# Reading an Interface Edit by Edit: A Three-Helix-Contact Minibinder on a Tetratricopeptide Repeat Domain

Target, tetratricopeptide repeat domain 9B from Osteoglossocephalai: APESPFFPRLVVSPVPPPALPPSPLPAAGGDGGGGYRAGSAEMEMDSKIQKAIEFKAEGHRCYKEKKFREAIGKYHRALLQLKGVHVVDGTTGSEVNLLSQAAAKLTEEQRRAVESTEIECYDSLTACLLQSELVNYERVKEYCLKVLSHQRDHFKAMYRAGIAFYHLGDYECALRYLRDAKNREPTDTNVLRYIQLTEMKMSKSGQRERDSGKETQG

Starting binder, a 69-residue minibinder: MRTEQEREDAALLAQMSTADLEEWDRMLSGPGGGNPRDIDRYLDDDDRVFLRQIRSVLRAKRRAAAAAQ

The predicted pose of the binder on its target:
């Protein structure tokens, strides 16, 4: 697959690194002694979240410089640090997905930061995948559906899921996601082009069926 | 500091599935499937270390799987 001419850059408007306020815990003045372990585990989780945010920012910088393989490395390292947040939490005794259980144990601020960083990393990795010479569309689909599980109206994920389903031959799913994307951005020429391509594939399949099935006896 | 990060990374990578590690390898290696000249050309030193760590963990996982047969 060529470099994607449809989204040659993931970042039409880059998501800037969040200007995070310093995350000092407020001085634990009143009751700092109440939780013997809480401060250390929370600080360790904050450290890993901060590292993930920093790797993501490096990835965006690499991406803007068109250093796509380096960007991929930084985004993967960001995701690896987020995996570390769940390990530090130590709540993985359940068979339930580690990430969803860890989200229940994080502070709200931590949970939002993990979710936002994860979404942006998967979105950015998807853009990188689409620029590969041989695109792994199964992986594109997987990442896009992951993003959509967090943000159902994420335009780029809807559009790219449609692209993935199209190239995987699932034209019905492709059209569904592409039409959802069109509802968000009705004039996006890439979405419109893929809808047309998908409808053509579906029409040719139906025409082949009709032609082979019969009708006029010559 | 980099050495400490490398040790933490290795431990976390060991917890990933083989399928995910293989995909990360493919994405970092690029279209040549790991051609050394492409890797040297397109990855900086830190990312080369990271790729080597991924591959080291993959080899270990594959050896463990083979030994369990």
């Amino acid at each position: 697959a060529p470099e994607s001419p449809f989204f040659p850059r993931l970042v039409v408007s880059p998501v800037p690194p969040p200007a995070l306020p310093p995350s000092p815990l407020p001085a634990a003045g009143g009751d700092g002694g109440g939780g013997y372990r809480a401060g250390s585990a929370e600080m360790e989780m904050d450290s890993k979240i901060q590292k993930a945010i920093e790797f993501k920012a490096e990835g965006h910088r690499c991406y803007k410089e068109k250093k796509f393989r380096e960007a991929i490395g930084k985004y993967h390292r960001a995701l690896l640090q987020l995996k570390g947040v769940h390990v530090v939490d130590g709540t993985t005794g359940s068979e339930v997905n580690l990430l969803s259980q860890a989200a229940a144990k994080l502070t709200e601020e931590q949970r939002r930061a993990v979710e936002s960083t994860e979404i942006e990393c998967y979105d950015s990795l998807t853009a990188c995948l689409l620029q590969s010479e041989l695109v792994n569309y199964e992986r594109v689909k997987e990442y896009c559906l992951k993003v959509l599980s967090h943000q159902r109206d994420h335009f780029k994920a809807m559009y790219r899921a449609g692209i993935a389903f199209y190239h995987l031959g699932d034209y019905e799913c492709a059209l569904r996601y592409l039409r959802d994307a069109k509802n968000r951005e009705p004039t996006d020429t890439n979405v419109l082009r893929y809808i047309q391509l998908t409808e053509m594939k579906m029409s040719k399949s139906g025409q082949r069926e009709r032609d082979s099935g019969k009708e006029t006896q010559g | 500091m980099r050495t400490e990060q490398e040790r933490e990374d290795a431990a976390l990578l060991a917890q990933m599935s083989t399928a995910d590690l293989e995909e990360w390898d493919r994405m970092l290696s690029g279209p040549g499937g790991g051609n050394p000249r492409d890797i040297d050309r397109y990855l900086d030193d830190d990312d080369r270390v990271f790729l080597r760590q991924i591959r080291s963990v993959l080899r270990a996982k594959r050896r463990a799987a083979a030994a369990a047969q």

## The site

Tetratricopeptide repeats are helical motifs that commonly serve as surfaces for protein recognition. All the structures here are models, and whether each substitution helps or hurts binding is likewise a computed prediction that no experiment has checked.

The binder meets the target mainly through its helices 1, 2 and 4. At the middle of the site is a greasy patch around the target's Leu80, covered by the binder's Leu12, Leu13, Trp24 and Phe50. The target's His76 lies beside it, touched by the binder's Trp24, Met27 and Phe50. Charge surrounds this core. The target's Lys51 pairs with the binder's Glu8, its Lys74 with the binder's Asp44 and Asp47, and its Arg139 with the binder's Asp20 and Glu23. One clash of like charge stands out, between the binder's Arg26 and the target's Arg139.

Each step below applies its substitutions to the running best, the strongest design so far by prediction.

## Step 1: Met27Asn + Leu43His

Position 27 is in helix 2, facing the target's His76; position 43 is in the loop before helix 4. The pair is predicted to boost binding by a large margin, and both substitutions are carried forward.

Met27 rests against the target's Ile72, His76 and Leu129. Asn27 gives up the two greasy neighbors but hydrogen-bonds to His76 and Tyr143. Leu43 lies against the target's Arg69, whereas His43 has only a marginal contact with Glu70. A likely reason for the gain is that a polar side chain suits the polar groups of His76 and Tyr143, though the two substitutions are not tested apart.

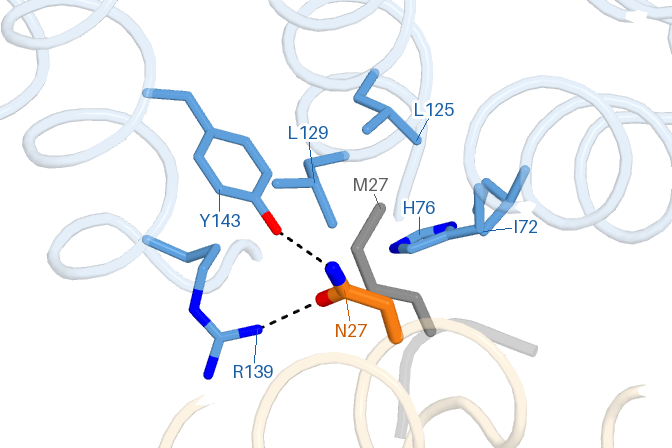
Close-up of Met27Asn with the target's Ile72, His76, Leu125, Leu129, Arg139 and Tyr143; the old side chain is gray, the new one orange and the target's residues blue. These views use one predicted model apiece and draw its polar contacts as dashes; the description keeps to bonds found in a majority of the models.

## Step 2: Ala14Lys + Pro31Asn + Asp46Glu

These positions are in helix 1, the loop after helix 2, and helix 4. With all three changed, the design is more likely to bind, by the model, and it becomes the running best.

Neither Ala14 nor Lys14 has a steady contact with the target. Pro31 only grazes the target's Ser132, while Asn31 hydrogen-bonds to Asn136. Asp46 is just within reach of the target's Arg77, and Glu46 forms a salt bridge with it. The longer acid probably reaches the arginine better, but the step cannot say how much each substitution contributes.

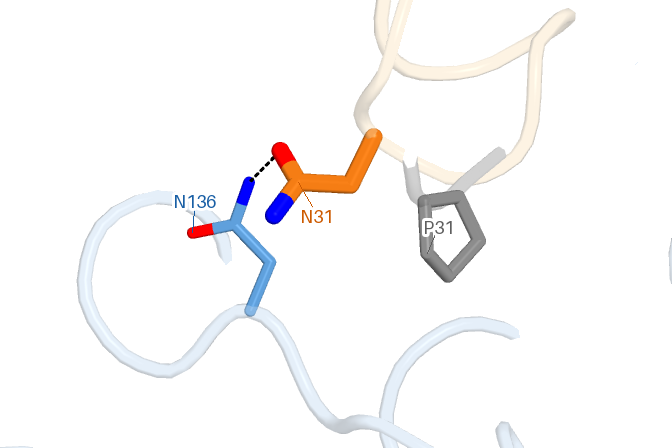
Close-up of Pro31Asn with the target's Asn136, the old binder laid onto the new pose.

## Step 3: Asp9Ser + Arg26Lys + Glu46Arg

Position 9 is in helix 1, near the target's Leu80 and Gln81; 26 is in helix 2 and 46 in helix 4. Together the substitutions are predicted to leave binding about where it was, so the running best stands.

Asp9 touches Leu80 and hydrogen-bonds to Gln81; Ser9 keeps only a faint contact with Leu80. Lys26 no longer crowds the target's Arg139 with like charge. Arg46 loses the salt bridge to the target's Arg77 and sits near Lys74, another positive charge. More contacts are lost than gained, so the contacts do not explain the even result.

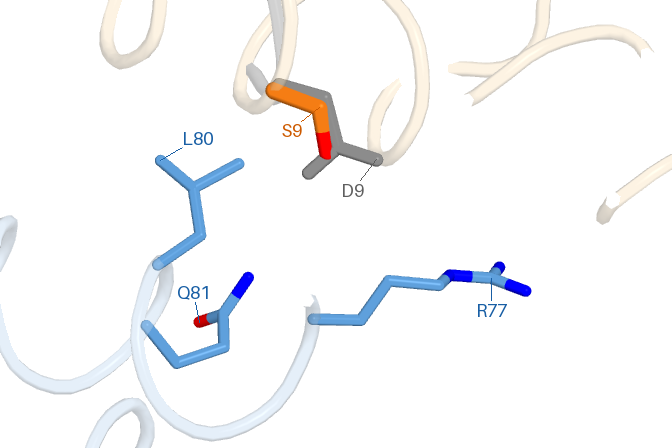
Close-up of Asp9Ser with the target's Arg77, Leu80 and Gln81.

## Step 4: Asp9Asn + Met16Gln + Asn31His

Here helix 1 changes at position 9, along with the loops at 16 and 31. The model sees no real difference in binding, and none of the three is kept.

Asn9 preserves both of Asp9's contacts, with the target's Leu80 and Gln81, as a side chain of nearly the same size might. Gln16 still lies against the target's Lys83 and adds Leu80. His31, however, loses the hydrogen bond to the target's Asn136 and finds no steady partner.

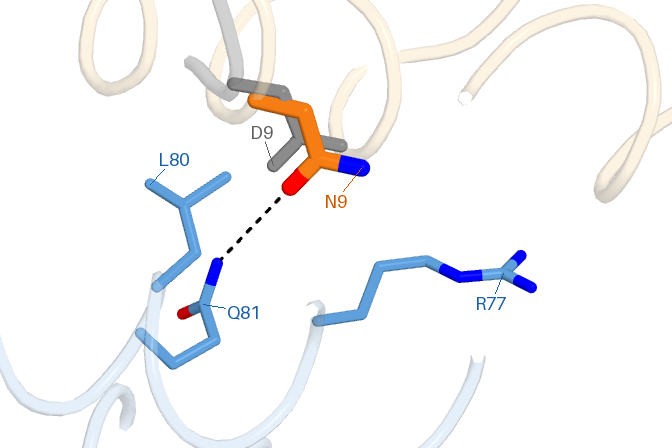
Close-up of Asp9Asn with the target's Arg77, Leu80 and Gln81.

## Step 5: Arg26Glu

Position 26 is in helix 2, where the binder's arginine faces the target's Arg139. Reversing its charge is predicted to neither stabilize nor destabilize the complex appreciably, and Arg26 stays.

On paper the exchange looks favorable: a like-charge contact becomes a salt bridge between Glu26 and Arg139. The prediction does not reward it, and the contacts offer no explanation.

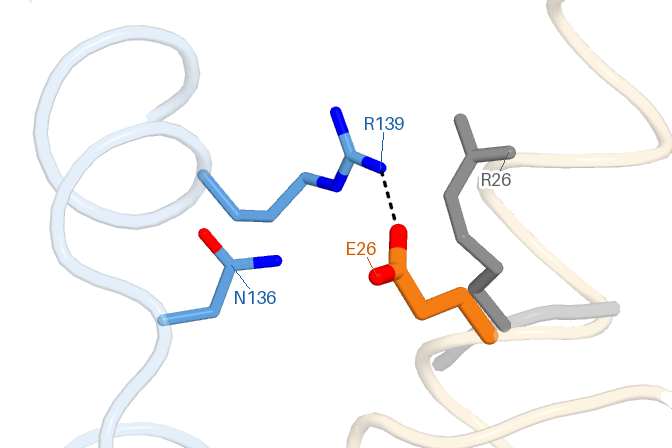
Close-up of Arg26Glu with the target's Asn136 and Arg139.

## Step 6: Leu28Ala + Glu46Asn

Leu28, in helix 2, covers the target's Ile72 and His76; Glu46, in helix 4, pairs with the target's Arg77. The double substitution is predicted to diminish binding, so it is set aside.

Ala28 keeps only glancing contacts with Arg69, Ile72 and His76, and Asn46 loses the salt bridge. A small side chain probably covers the greasy surface poorly, and a neutral one cannot pair with Arg77. Which loss matters more is left open.

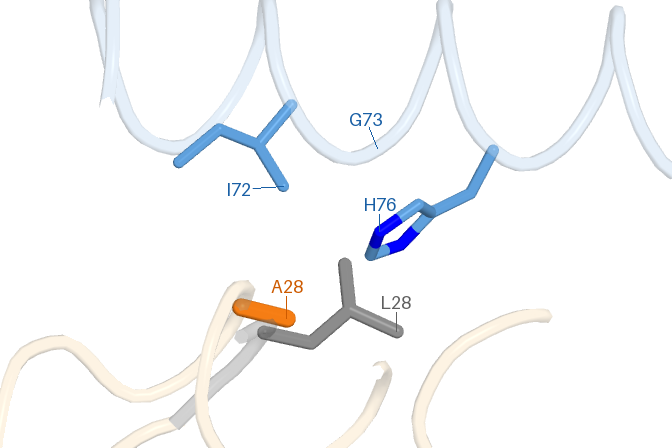
Close-up of Leu28Ala with the target's Ile72, Gly73 and His76.

## Step 7: Gly32Phe

Gly32 is in the loop after helix 2 and has no steady contact with the target. With phenylalanine there, the binder is less likely to bind, by the model, and glycine is retained.

Phe32 gains many neighbors: the target's Phe68, Arg69, Ile72, Gln131 and Ser132. The backbone of the surrounding loop also forms new hydrogen bonds, from Gly30 to Arg69 and from Asn31 to Ser132 and Glu133. The contact list alone would suggest a gain. Perhaps fitting a bulky ring into this loop has a cost that contacts do not show.

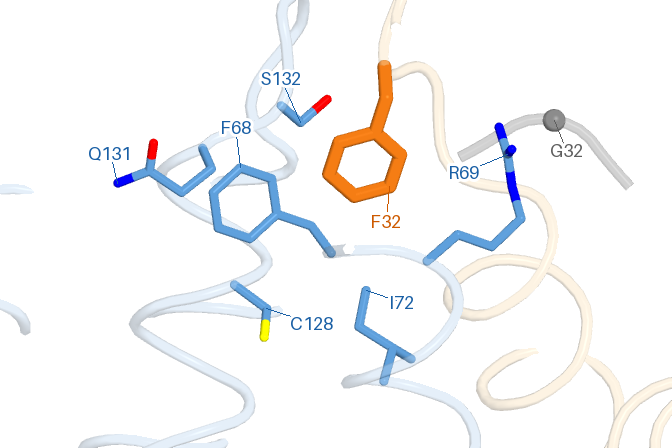
Close-up of Gly32Phe with the target's Phe68, Arg69, Ile72, Cys128, Gln131 and Ser132, the old binder laid onto the new pose.

## Step 8: Glu23Tyr

Position 23 is in helix 2, against the target's Arg139 and Tyr143. This single substitution is predicted to destabilize the complex, and Glu23 remains.

The listed contacts hardly change: like Glu23, Tyr23 touches Arg139 and Tyr143 and hydrogen-bonds to Tyr143. Nothing in them accounts for the loss.

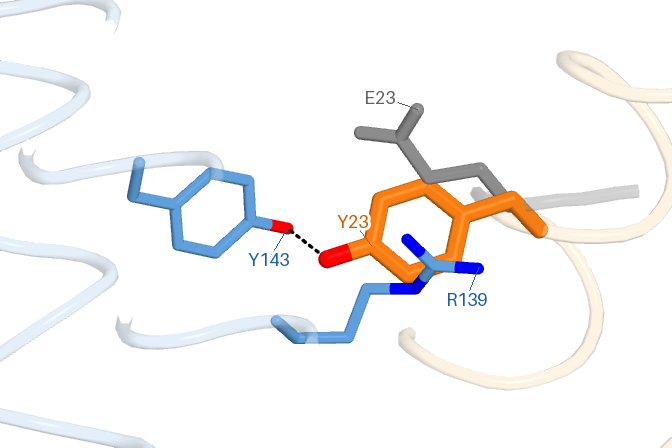
Close-up of Glu23Tyr with the target's Arg139 and Tyr143.

## Step 9: Met16Leu + Asn31Leu

Both positions are in loops, 16 after helix 1 and 31 after helix 2. Changing them to leucine is predicted to diminish binding, and the running best is unchanged.

Leu16 still rests against the target's Lys83, as Met16 does. Leu31 loses the hydrogen bond to the target's Asn136, which a purely greasy side chain cannot make. That may contribute, but His31 lost the same bond in an even step, so it is unlikely to be the whole story.

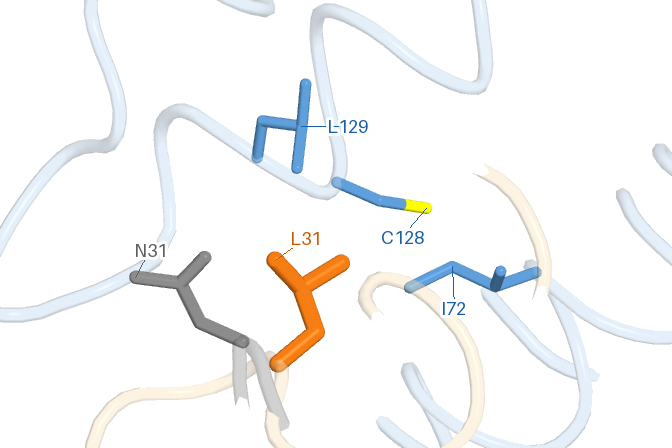
Close-up of Asn31Leu with the target's Ile72, Cys128 and Leu129, the old binder laid onto the new pose.

## Step 10: Asp9Asn + Leu12Phe

These neighbors in helix 1 both lie over the target's Leu80. As a pair they leave the design less likely to bind, by the model, and neither is adopted.

Asn9 still touches Leu80 but this time loses the hydrogen bond to the target's Gln81. Phe12 spreads over Lys48, Leu80 and Gly84. Meanwhile the binder's Glu8 loses its salt bridge with the target's Lys51. The larger ring may disturb its surroundings, though the pairing with Asp9Asn keeps this uncertain.

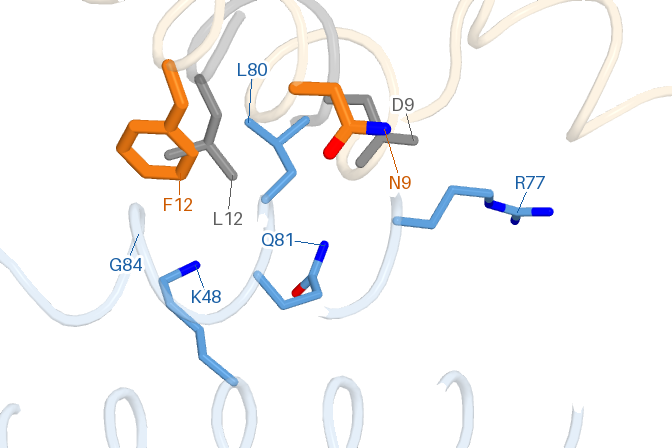
Close-up of Leu12Phe and Asp9Asn with the target's Lys48, Arg77, Leu80, Gln81 and Gly84.

## Step 11: Leu12Val + Leu13Phe + Glu23Lys

Two substitutions reshape the greasy face of helix 1, and the third reverses a charge in helix 2. Predicted binding is essentially unchanged, so the running best carries on as before.

Val12 and Phe13 both stay on the target's Leu80, and Val12 also reaches Lys83 and Gly84. Lys23 gives up Arg139 and Tyr143 but forms a salt bridge with the target's Glu142. The mixed charges on this part of the target plausibly let either sign find a partner.

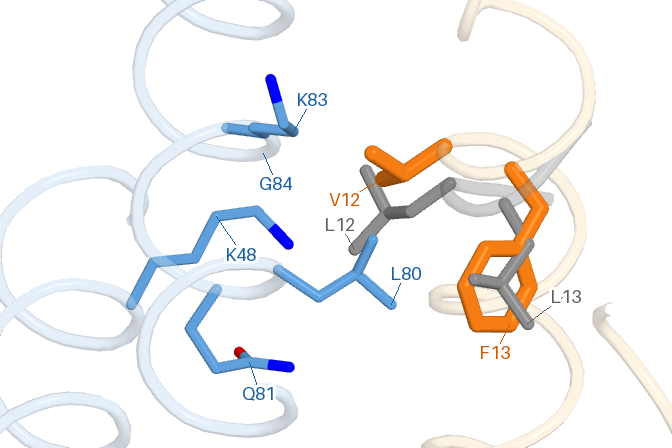
Close-up of Leu12Val and Leu13Phe with the target's Lys48, Leu80, Gln81, Lys83 and Gly84.

## Step 12: Phe50Tyr

Phe50, in helix 4, lies against the target's His76 and Arg77. Adding a hydroxyl group to its ring makes no clear difference to predicted binding, and phenylalanine stays.

Tyr50 keeps both neighbors, adds Gly73 and hydrogen-bonds to His76. Elsewhere, the binder's Glu46 gains a salt bridge with the target's Lys74, while Asp44 loses its own and Asp9 loses its hydrogen bond to Gln81. The gains and losses may simply offset each other.

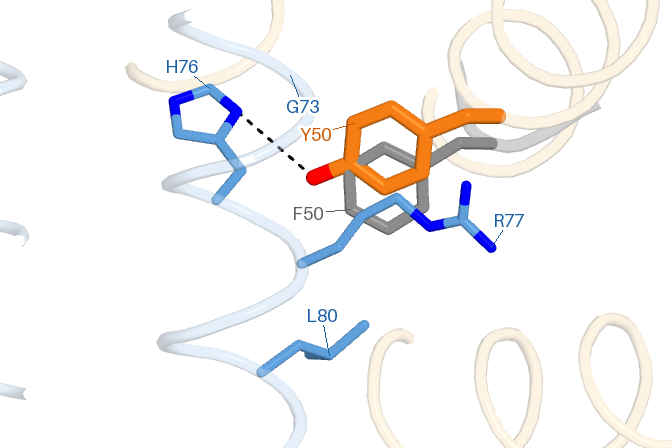
Close-up of Phe50Tyr with the target's Gly73, His76, Arg77 and Leu80.

## Step 13: Glu23Asp + Arg26Glu

Both positions are in helix 2, near the target's Arg139. The pair is predicted to be roughly neutral for binding and is not carried forward.

Asp23 and Glu26 each form a salt bridge with Arg139. In exchange, Asp23 loses the target's Tyr143 and comes close to Glu142, a like charge. That repulsion could offset some of the gain.

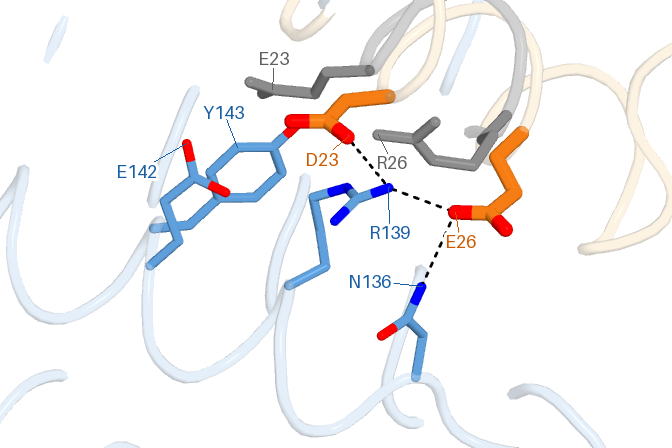
Close-up of Glu23Asp and Arg26Glu with the target's Asn136, Arg139, Glu142 and Tyr143.

## Step 14: Glu23Lys + Leu28Phe + Phe50Val

Two substitutions fall in helix 2 and one in helix 4. The trio is predicted to destabilize the complex severely, and all three are dropped.

Lys23 has only a slight contact with the target's Glu142. Phe28 trades Ile72 for Gly73 while staying on His76. Val50 keeps Arg77 but loses His76, and the binder's Asn27 loses its hydrogen bond to that same histidine. Valine is smaller than phenylalanine and lacks its ring, so poorer cover of His76 is a plausible factor, though not an isolated one.

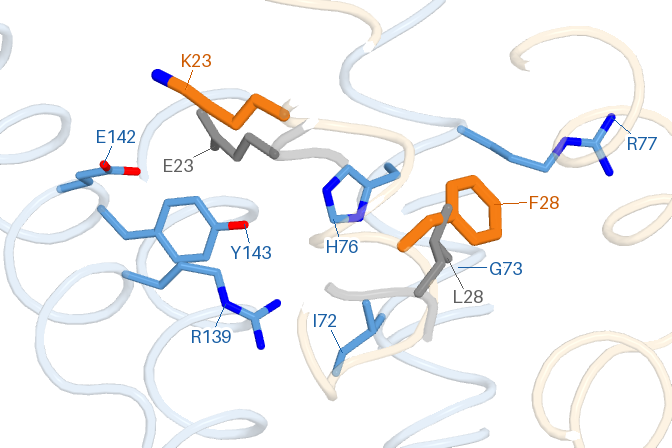
Close-up of Leu28Phe and Glu23Lys with the target's Ile72, Gly73, His76, Arg77, Arg139, Glu142 and Tyr143.

## Step 15: Asp9Glu

Position 9 is revisited in helix 1, this time keeping the charge and lengthening the side chain. The substitution is predicted to boost binding, and Glu9 joins the running best.

Asp9 touches the target's Leu80 and hydrogen-bonds to Gln81. Glu9 stays on Leu80 but exchanges Gln81 for a salt bridge with Arg77. The binder's Trp24 also gains a hydrogen bond to the target's His76, while Asp44 loses its salt bridge with Lys74. The extra length probably brings the acid within reach of Arg77.

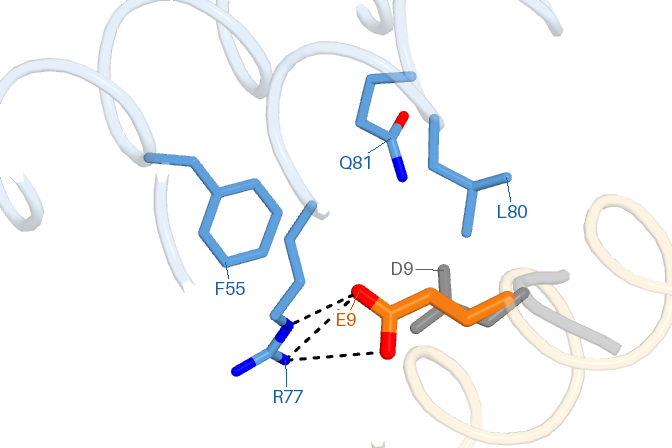
Close-up of Asp9Glu with the target's Phe55, Arg77, Leu80 and Gln81.

## Step 16: Leu12Phe + Asp47Gln

Leu12 is in helix 1 over the target's Leu80 and Gly84; Asp47 is in helix 4, paired with the target's Lys74. Changing both leaves the design less likely to bind, by the model, and the running best holds.

Phe12 keeps both of Leu12's neighbors. Gln47 loses the salt bridge, though its side chain hydrogen-bonds to the backbone of the target's Glu70 and it touches Gly73 and Lys74. The binder's Asp44 now pairs with Lys74 instead, so the contacts do not clearly explain the decline.

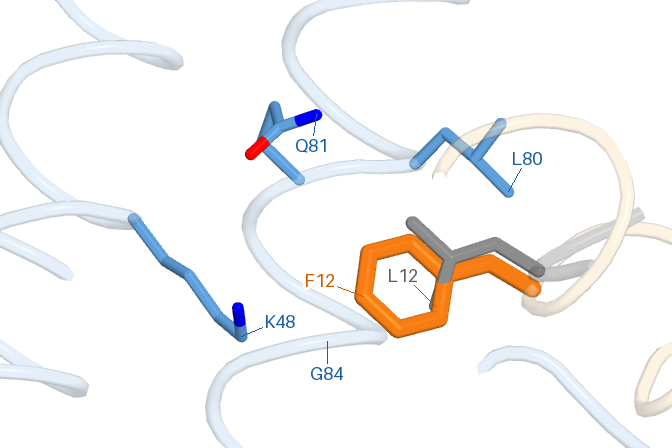
Close-up of Leu12Phe with the target's Lys48, Leu80, Gln81 and Gly84.

## Step 17: Glu8Arg + Glu23Thr + Arg41Ser

These substitutions fall in helices 1, 2 and 3. Combined, they are predicted to diminish binding, and none is retained.

Glu8 forms salt bridges with the target's Lys48 and Lys51; Arg8 has only a faint contact with Gln81. Thr23 stays on Arg139 but loses Tyr143. Ser41 does gain a hydrogen bond to the target's Arg69. The likeliest problem is a positive side chain placed near two lysines, though the other changes may share the blame.

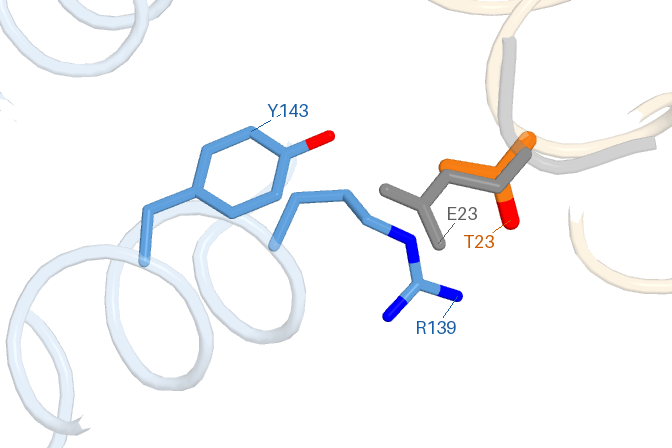
Close-up of Glu23Thr with the target's Arg139 and Tyr143.

## The final design

The overall best is the design from step 15. It carries Asp9Glu, Ala14Lys, Met27Asn, Pro31Asn, Leu43His and Asp46Glu, and is predicted to bind far better than the starting binder.

Final binder: MRTEQEREEAALLKQMSTADLEEWDRNLSGNGGGNPRDIDRYHDDEDRVFLRQIRSVLRAKRRAAAAAQ

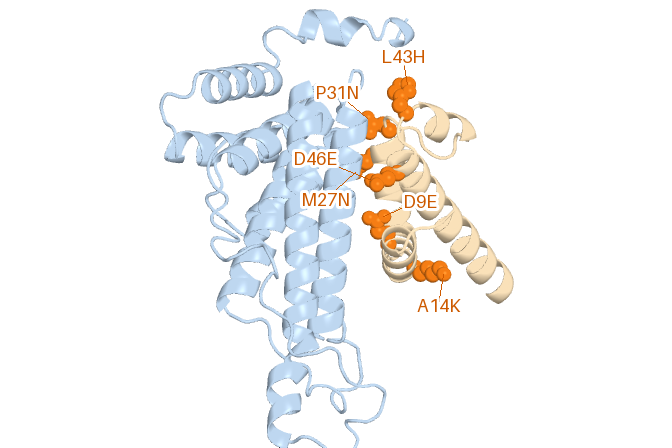
The whole final complex, with the target pale blue, the binder pale orange and the side chains that differ from the start shown as orange spheres.

## What this target wants from a binder

The predictions favor a greasy center ringed by matched charge. Over the target's Leu80, leucines at 12 and 13 serve well. Phenylalanine at 12 appears only in losing combinations, while valine at 12 and phenylalanine at 13 are tolerated together. Position 50 favors an aromatic ring: tyrosine does about as well as phenylalanine, and valine belongs to the worst combination. Leucine is the best choice seen at 28, with alanine and phenylalanine both in losing combinations.

Around that center, the target's lysines and Arg77 call for acids. Glutamate at 9 has the clearest support, because it was tested alone. Glutamates at 8 and 46 and aspartate at 47 are also favored, with less certainty. Near the target's His76 and Tyr143, asparagine at 27 is favored, although its gain arrived together with Leu43His.

Position 23 is best left as glutamate, since tyrosine alone lowers predicted binding. Position 26 is forgiving. In the loop, the predictions favor asparagine at 31, tentatively, and glycine at 32. What to avoid is positive charge facing the target's lysines, bulk at position 32, and the assumption that more contacts mean better binding.